Student: The target is a bacterial RNA-binding S4 domain-containing protein: MTQPDGTPVRIDVWVWAVRLFKTRGAAADAVRAGHVKLNGASVKPATQVVPGDTVRIWKDHREMTLEVLATVRKRVGAPVARRCYADHSPPPPPKEVLASMPVRDRGAGRPTKKERRELDRLHGRR

The starting binder is a nanobody: QVQLVESGGGLVQAGGSLRLSCAASGFTVSDNGMAWYRQAPGKQRELVAAISILGYTNYADFVKGRFTISRGNAKNTVYLQMNSLSVEDTAVYYCATRLPTPDGDLEQYWGQGTQVTVSS

A model of the two together, with the target as the first chain:
């Protein structure tokens, strides 16, 4: 399988194949943890994905919203991967806004502005 | 119970237009992804158009801007406007959706289909 098509594929395979996760294991773990949602619902790693589905991914302190355009079963290069989905994610906040946001932790509360800058330095800005 | 009922198919001359409708019950069209597929004799069923849970549209390459998928406000209905039809568009057209199941999976639902026949 070298070309994208519409054949159903496992969600854990698809998110890895289109380069949204580095490994199959990381993809499966994210799905089980509820960090990858399909059509608004938490699903199993084996749940099939087809074109027209909406995939939401919480990763690296960001939420991505993707529409599936095509499926692949093997990991593909970045140009091919980008043709497999339409990215409808919100644009990232402007640099000035991020510097003012107290974000220590997504689930526990807001960090102070100072804590946010400190976290960014520790993470190397990716 | 989930039900999808297509209508609006028929015989049309090449270059003509048809509007397909898909009336849904058992779920809310505006809260879910919806799609149109088609199947011509001897061919596999293929995606024609989709509208995502967020309202973004996607079309197969063969559509070439001729078809438009939309939702009907207040009628729980999805439409496919088909313009500039050609003989190659002759097929049975199906409305479809995928809905969550309690066990963490998705289930595909299909209508019975409506025949579109384009004559030269």
């Amino acid at each position: 399988m070298t070309q994208p098509d519409g054949t159903p594929v496992r969600i854990d395979v698809w998110v890895w194949a289109v380069r949204l996760f580095k490994t199959r294991g990381a993809a499966a773990d994210a799905v089980r943890a509820g960090h990858v949602k399909l059509n608004g619902a938490s699903v199993k790693p084996a749940t099939q994905v087809v074109p027209g589905d909406t995939v939401r991914i919480w990763k690296d302190h960001r939420e991505m919203t993707l529409e599936v355009l095509a499926t692949v079963r093997k990991r593909v290069g970045a140009p091919v991967a980008r043709r497999c989905y339409a990215d409808h994610s919100p644009p990232p906040p402007p640099k000035e806004v991020l510097a003012s946001m107290p974000v220590r932790d997504r689930g526990a509360g807001r960090p102070t502005k100072k804590e946010r800058r400190e976290l960014d330095r520790l993470h190397g800005r990716r | 119970q989930v039900q999808l009922v297509e209508s609006g198919g028929g015989l049309v001359q090449a270059g003509g237009s048809l509007r397909l409708s898909c009336a849904a019950s058992g779920f809310t069209v505006s809260d879910n992804g919806m799609a149109w597929y088609r199947q011509a004799p001897g061919k596999q069923r293929e995606l024609v158009a989709a509208i995502s849970i967020l309202g973004y549209t996607n079309y197969a390459d063969f559509v070439k801007g001729r078809f438009t998928i939309s939702r009907g406000n207040a009628k729980n209905t999805v439409y496919l406007q088909m313009n500039s039809l050609s003989v190659e568009d002759t097929a049975v057209y199906y409305c479809a959706t995928r809905l969550p199941t309690p066990d963490g999976d998705l289930e595909q639902y299909w209508g019975q289909g409506t025949q579109v026949t384009v004559s030269s």

Where do they meet?

Tutor: On target strands and loops spanning L38 to T54 and T65 to L69, plus H88. Numbering is sequential along each chain, without an antibody scheme. Every structure and effect here is predicted, and none is measured.

Student: The first step is L106M in CDR3, where leucine rests against target L38. Does it mature affinity?

Tutor: Yes, predicted affinity rises greatly, making this the current lead. Methionine keeps target L38 and adds T47, probably through its longer, flexible reach.

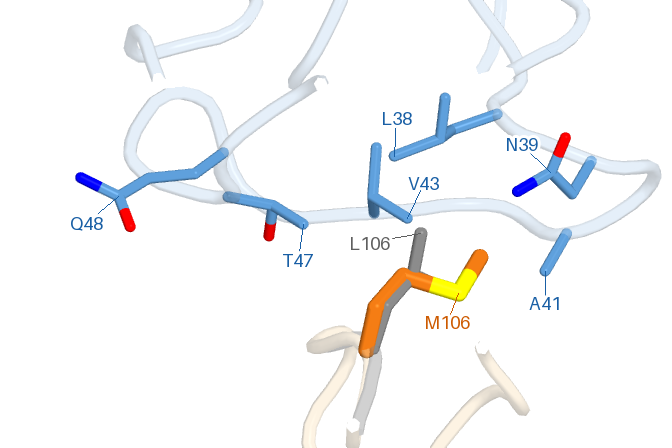
L106M near target L38 and T47, with the old side chain gray, the new orange and target residues blue. Here and below, any dashes link polar atoms that lie close in one sampled model; the text counts only contacts that most of the models share.

Student: Does G33R/L54K/M106R damage the interface? G33 in CDR1 has no stable partner, L54 in CDR2 grazes target T54, R56, T65 and E67, and M106 meets target L38 and T47.

Tutor: Yes, predicted binding suffers badly, and no reliable pose emerges. Charge beside target L38 may be costly, but no substitution can be singled out.

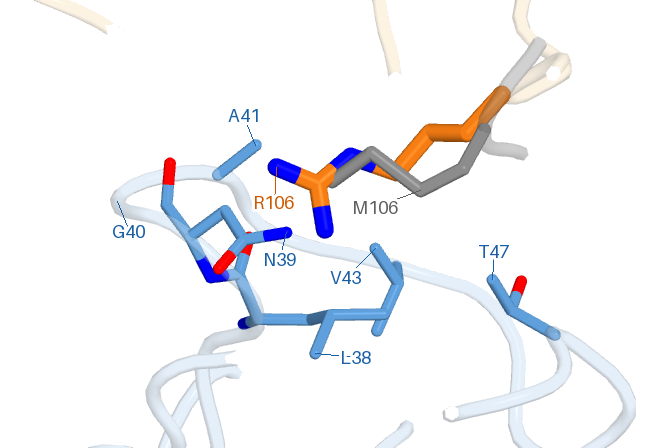
M106R overlaid on the earlier pose, near target L38 and T47.

Student: How does I53S fare against the current lead? This CDR2 isoleucine lies against target N39 and T54.

Tutor: It is predicted to fare worse. Serine holds neither contact, and binder S52 and Y56 lose target E67, suggesting that isoleucine braces the loop.

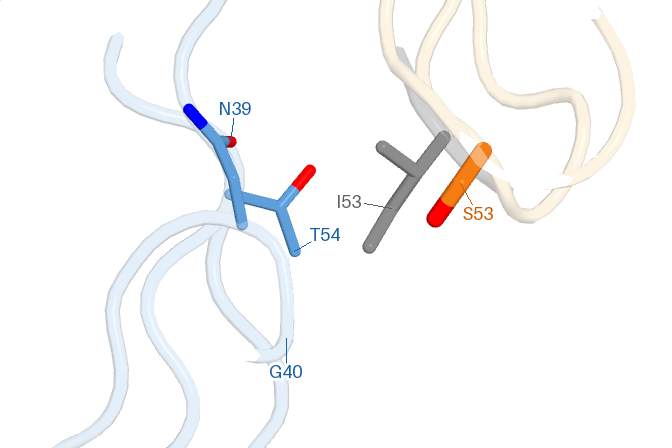
I53S beside target N39 and T54.

Student: Is I53V, at those same contacts, bad news?

Tutor: Yes, very bad news for predicted binding. Valine also loses both, and binder S52 loses its hydrogen bond to target E67. Hydrophobicity without isoleucine's reach seems insufficient.

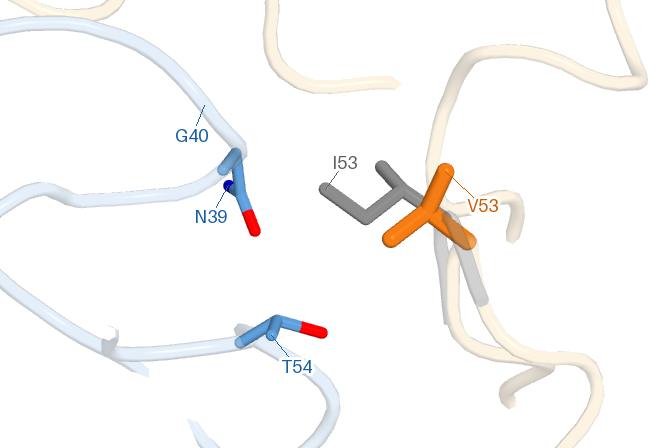
I53V beside target N39 and T54.

Student: P100 in CDR3 touches target A41. How does P100F affect the favourability of binding?

Tutor: It drops sharply in the model. Phenylalanine still touches A41, but the pose shifts and binder G104 loses its backbone hydrogen bonds to target K44 and T47. Compact, rigid proline probably shapes the loop.

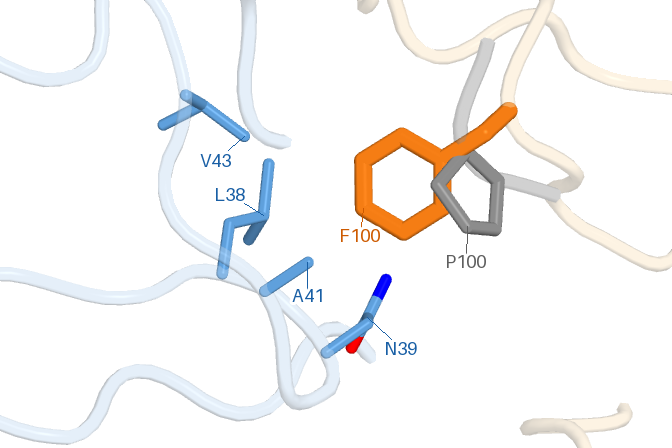
P100F near target A41 and V43.

Student: S52 in CDR2 hydrogen-bonds to target E67. Is S52E affinity-maturing?

Tutor: No, it severely erodes predicted affinity. Glutamate touches E67 without that bond, and binder Y56 loses E67, although binder L54 gains target T65. The two carboxylates likely repel.

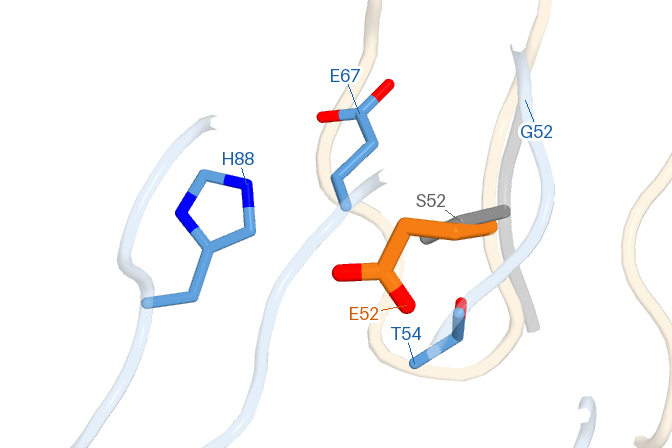
S52E near target E67 and H88.

Student: Does I53V/D103Y/G104M harm the interface? I53 meets target N39 and T54; in CDR3, D103 brushes target K44, and G104's backbone bonds to target K44 and T47.

Tutor: Yes, binding is expected to suffer. M104 keeps those bonds and adds target S42 and V43, and Y103 makes a backbone hydrogen bond with K44. But V53 disengages, binder P100 loses target A41, and binder D105 trades its K44 salt bridge for a hydrogen bond to T47. The CDR3 changes may partly offset valine's cost.

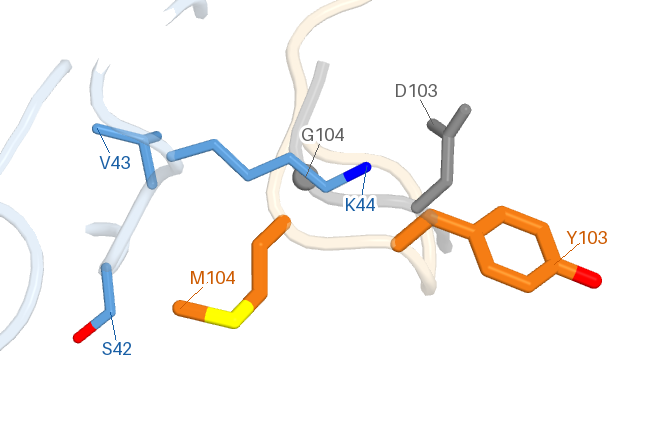
G104M and D103Y near target S42, V43 and K44.

Student: R98 in CDR3 forms a salt bridge with target D53, hydrogen-bonds to target Q48's backbone and lies against target V50. How does R98S fare?

Tutor: Far worse in the prediction, with no dependable pose. Serine presumably lacks the necessary reach and charge.

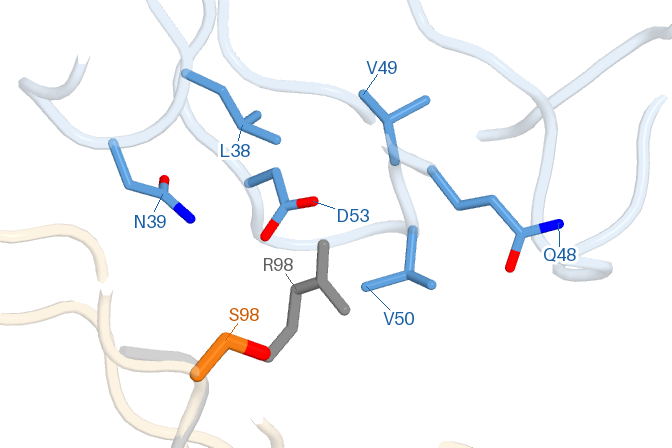
R98S overlaid on the earlier pose, near target Q48, V50 and D53.

Student: Is replacing that arginine with a ring, R98F, bad news?

Tutor: Yes, predicted binding is much poorer, and the pose is again uncertain. Bulk apparently cannot replace charge and hydrogen bonding.

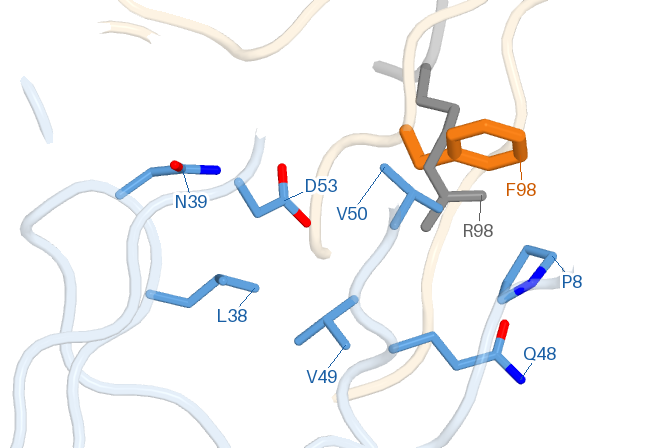
R98F near target Q48, V50 and D53.

Student: L99 in CDR3 has no lasting target contact. Does L99Q change how favourable binding is?

Tutor: Predicted binding is essentially unaffected, so the current lead stays. Glutamine finds no partner either, which probably explains the tolerance.

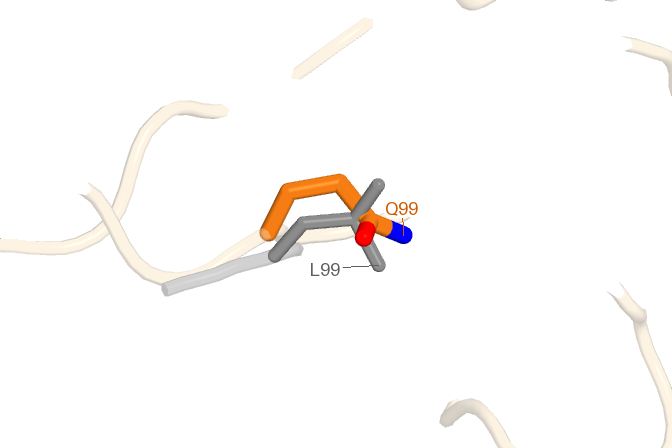
L99Q, with no target residue close enough to draw.

Student: Would G33Q, at the unengaged CDR1 glycine, mature affinity?

Tutor: Yes, predicted affinity improves, and it joins L106M in the current lead. Glutamine rests on target G52 and hydrogen-bonds to target D53, apparently filling unused space. Binder L54 also gains target T54, and binder N58 bonds to target V68's backbone.

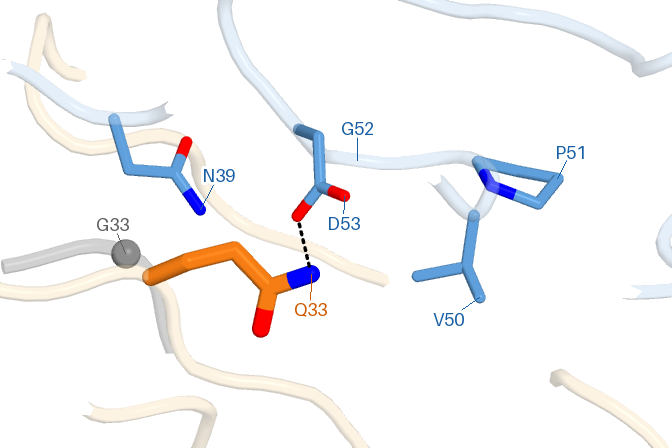
G33Q beside target G52 and D53.

Student: Does I53N/R98V/P100W damage the interface? On the target, I53 contacts N39 and T54, R98 holds Q48, V50 and D53, and P100 touches A41.

Tutor: Yes, modelled binding suffers heavily, leaving no trustworthy pose. Each position was sensitive alone, so all three may contribute.

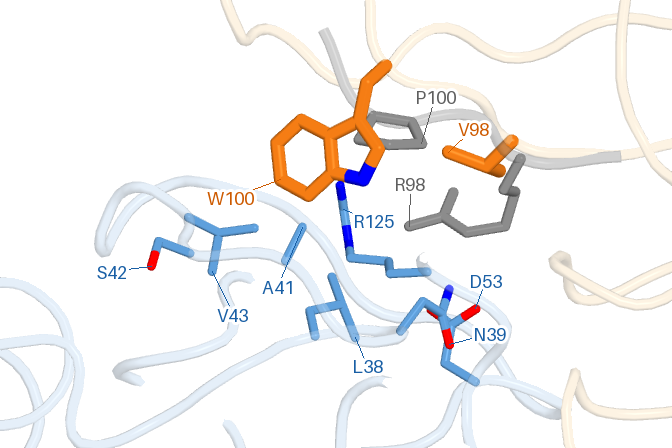
R98V and P100W overlaid on the earlier pose, near target A41 and D53.

Student: How does D31T fare? This CDR1 aspartate has no consistent target partner.

Tutor: About equally in the prediction, so the current lead stands. Threonine also stays clear of the target.

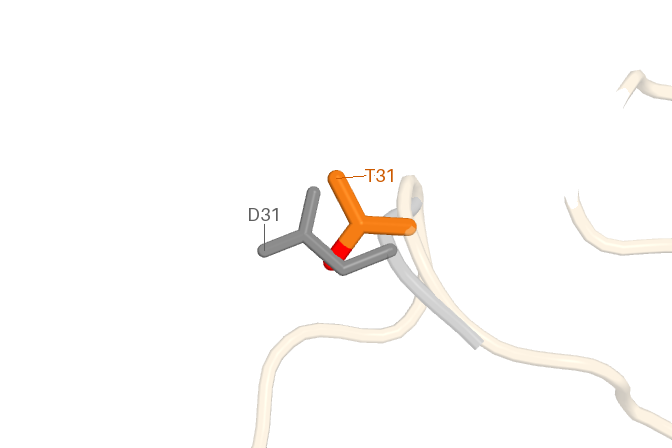
D31T, with the old binder overlaid on the new pose and no target residue nearby.

Student: Is D103Q bad news, where the aspartate just brushes target K44?

Tutor: Neither good nor bad for predicted binding, and it is not kept. Glutamine brushes K44 too, suggesting that this charge matters little.

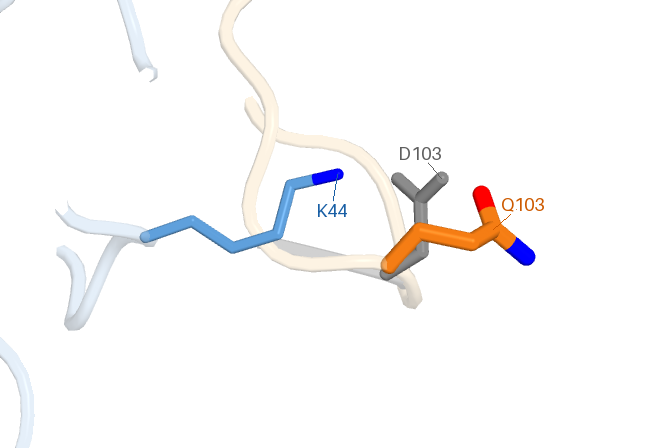
D103Q near target K44.

Student: What does S52G/N58H/P100D do to binding favourability? S52 bonds to target E67, N58 in CDR2 bonds to target V68 and touches L69, and P100 meets target A41.

Tutor: It falls steeply in the model, with no credible pose. Losing serine's hydroxyl or proline's rigidity could matter, but the effects cannot be separated.

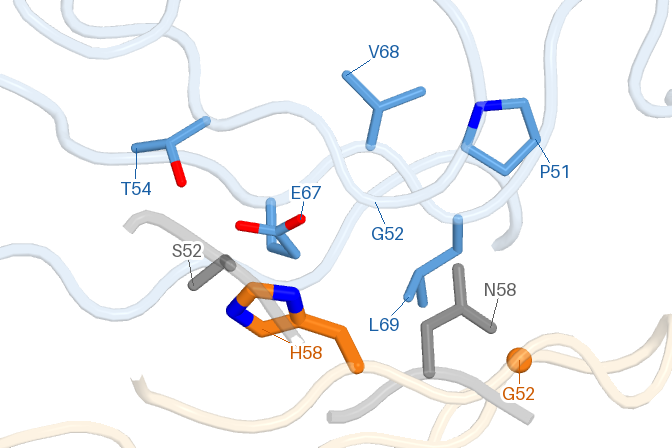
N58H and S52G near target E67, V68 and L69.

Student: Does N58R alone, at those V68 and L69 contacts, mature affinity?

Tutor: No, predicted affinity erodes greatly. Arginine touches target P51 instead, binder Q33 loses its bond to target D53, and binder S52 and Y56 lose target E67. The long, charged side chain may unsettle its neighbours.

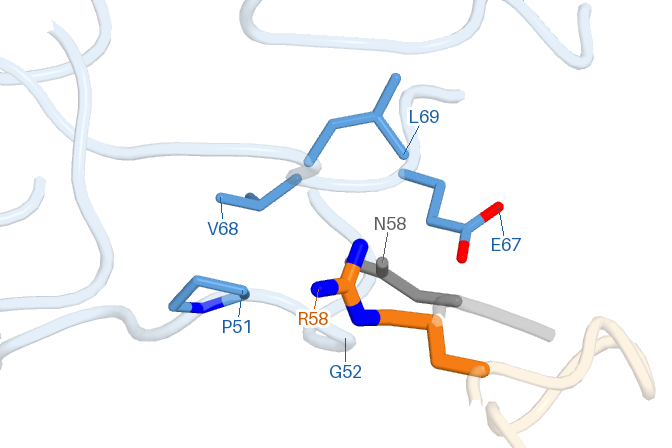
N58R near target P51, V68 and L69.

Student: Does D31T/N58L/Q108F hurt the interface? N58 engages target V68 and L69, while D31 and CDR3's Q108 have no regular partners.

Tutor: No, binding is predicted to benefit, and this becomes the current lead. L58 gives up the V68 bond but nestles against target P51 and L69, and F108 covers target V50. Binder M106 exchanges target T47 for N39, and binder D105 stops packing against target K44. T31 remains unengaged and was neutral alone, so the hydrophobic additions probably explain the gain, though neither is isolated.

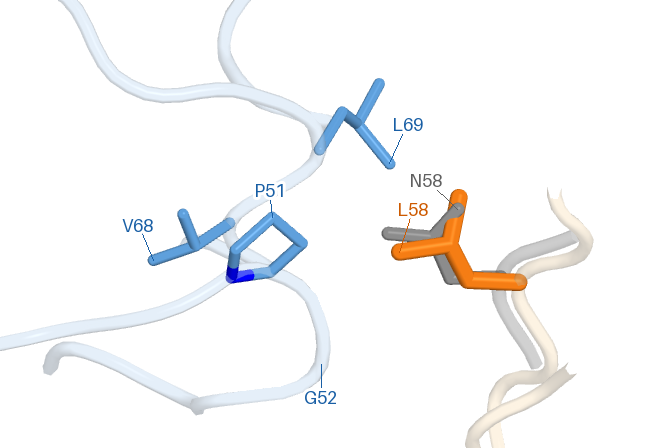
N58L near target P51 and L69.

Student: Which design is best overall?

Tutor: The one carrying D31T/G33Q/N58L/L106M/Q108F, with a confident pose and far better predicted binding than the start: QVQLVESGGGLVQAGGSLRLSCAASGFTVSTNQMAWYRQAPGKQRELVAAISILGYTLYADFVKGRFTISRGNAKNTVYLQMNSLSVEDTAVYYCATRLPTPDGDMEFYWGQGTQVTVSS

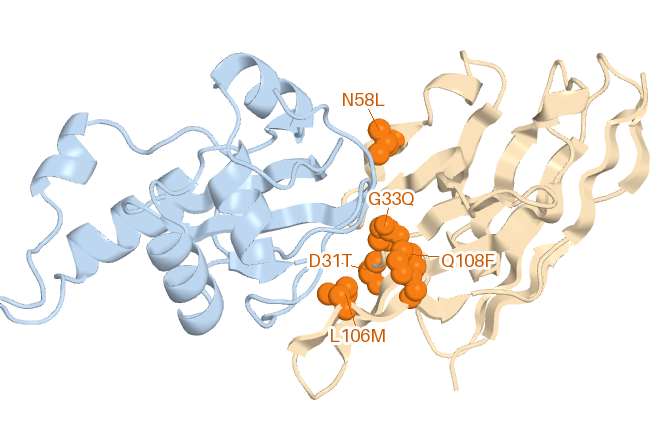
The final complex, with the target pale blue, the binder pale orange and side chains that differ from the start as orange spheres.

Student: What does this target want from a binder?

Tutor: The predictions favor matched polar partners for its acidic residues: binder R98 and Q33 for target D53, and a small hydrogen-bond donor, binder S52, for target E67. Around these they favor fitted hydrophobic side chains: binder I53 against target N39 and T54, M106 against target L38, and probably L58 and F108 over target P51, L69 and V50. They also favor keeping binder P100, which seems to position G104's backbone against target K44 and T47.

Binder positions 31, 99 and 103 tolerate the single substitutions tried. The predictions argue against replacing the binder's R98, shortening its I53, or placing an acid at 52, arginine at 58 or a bulky aromatic at 100.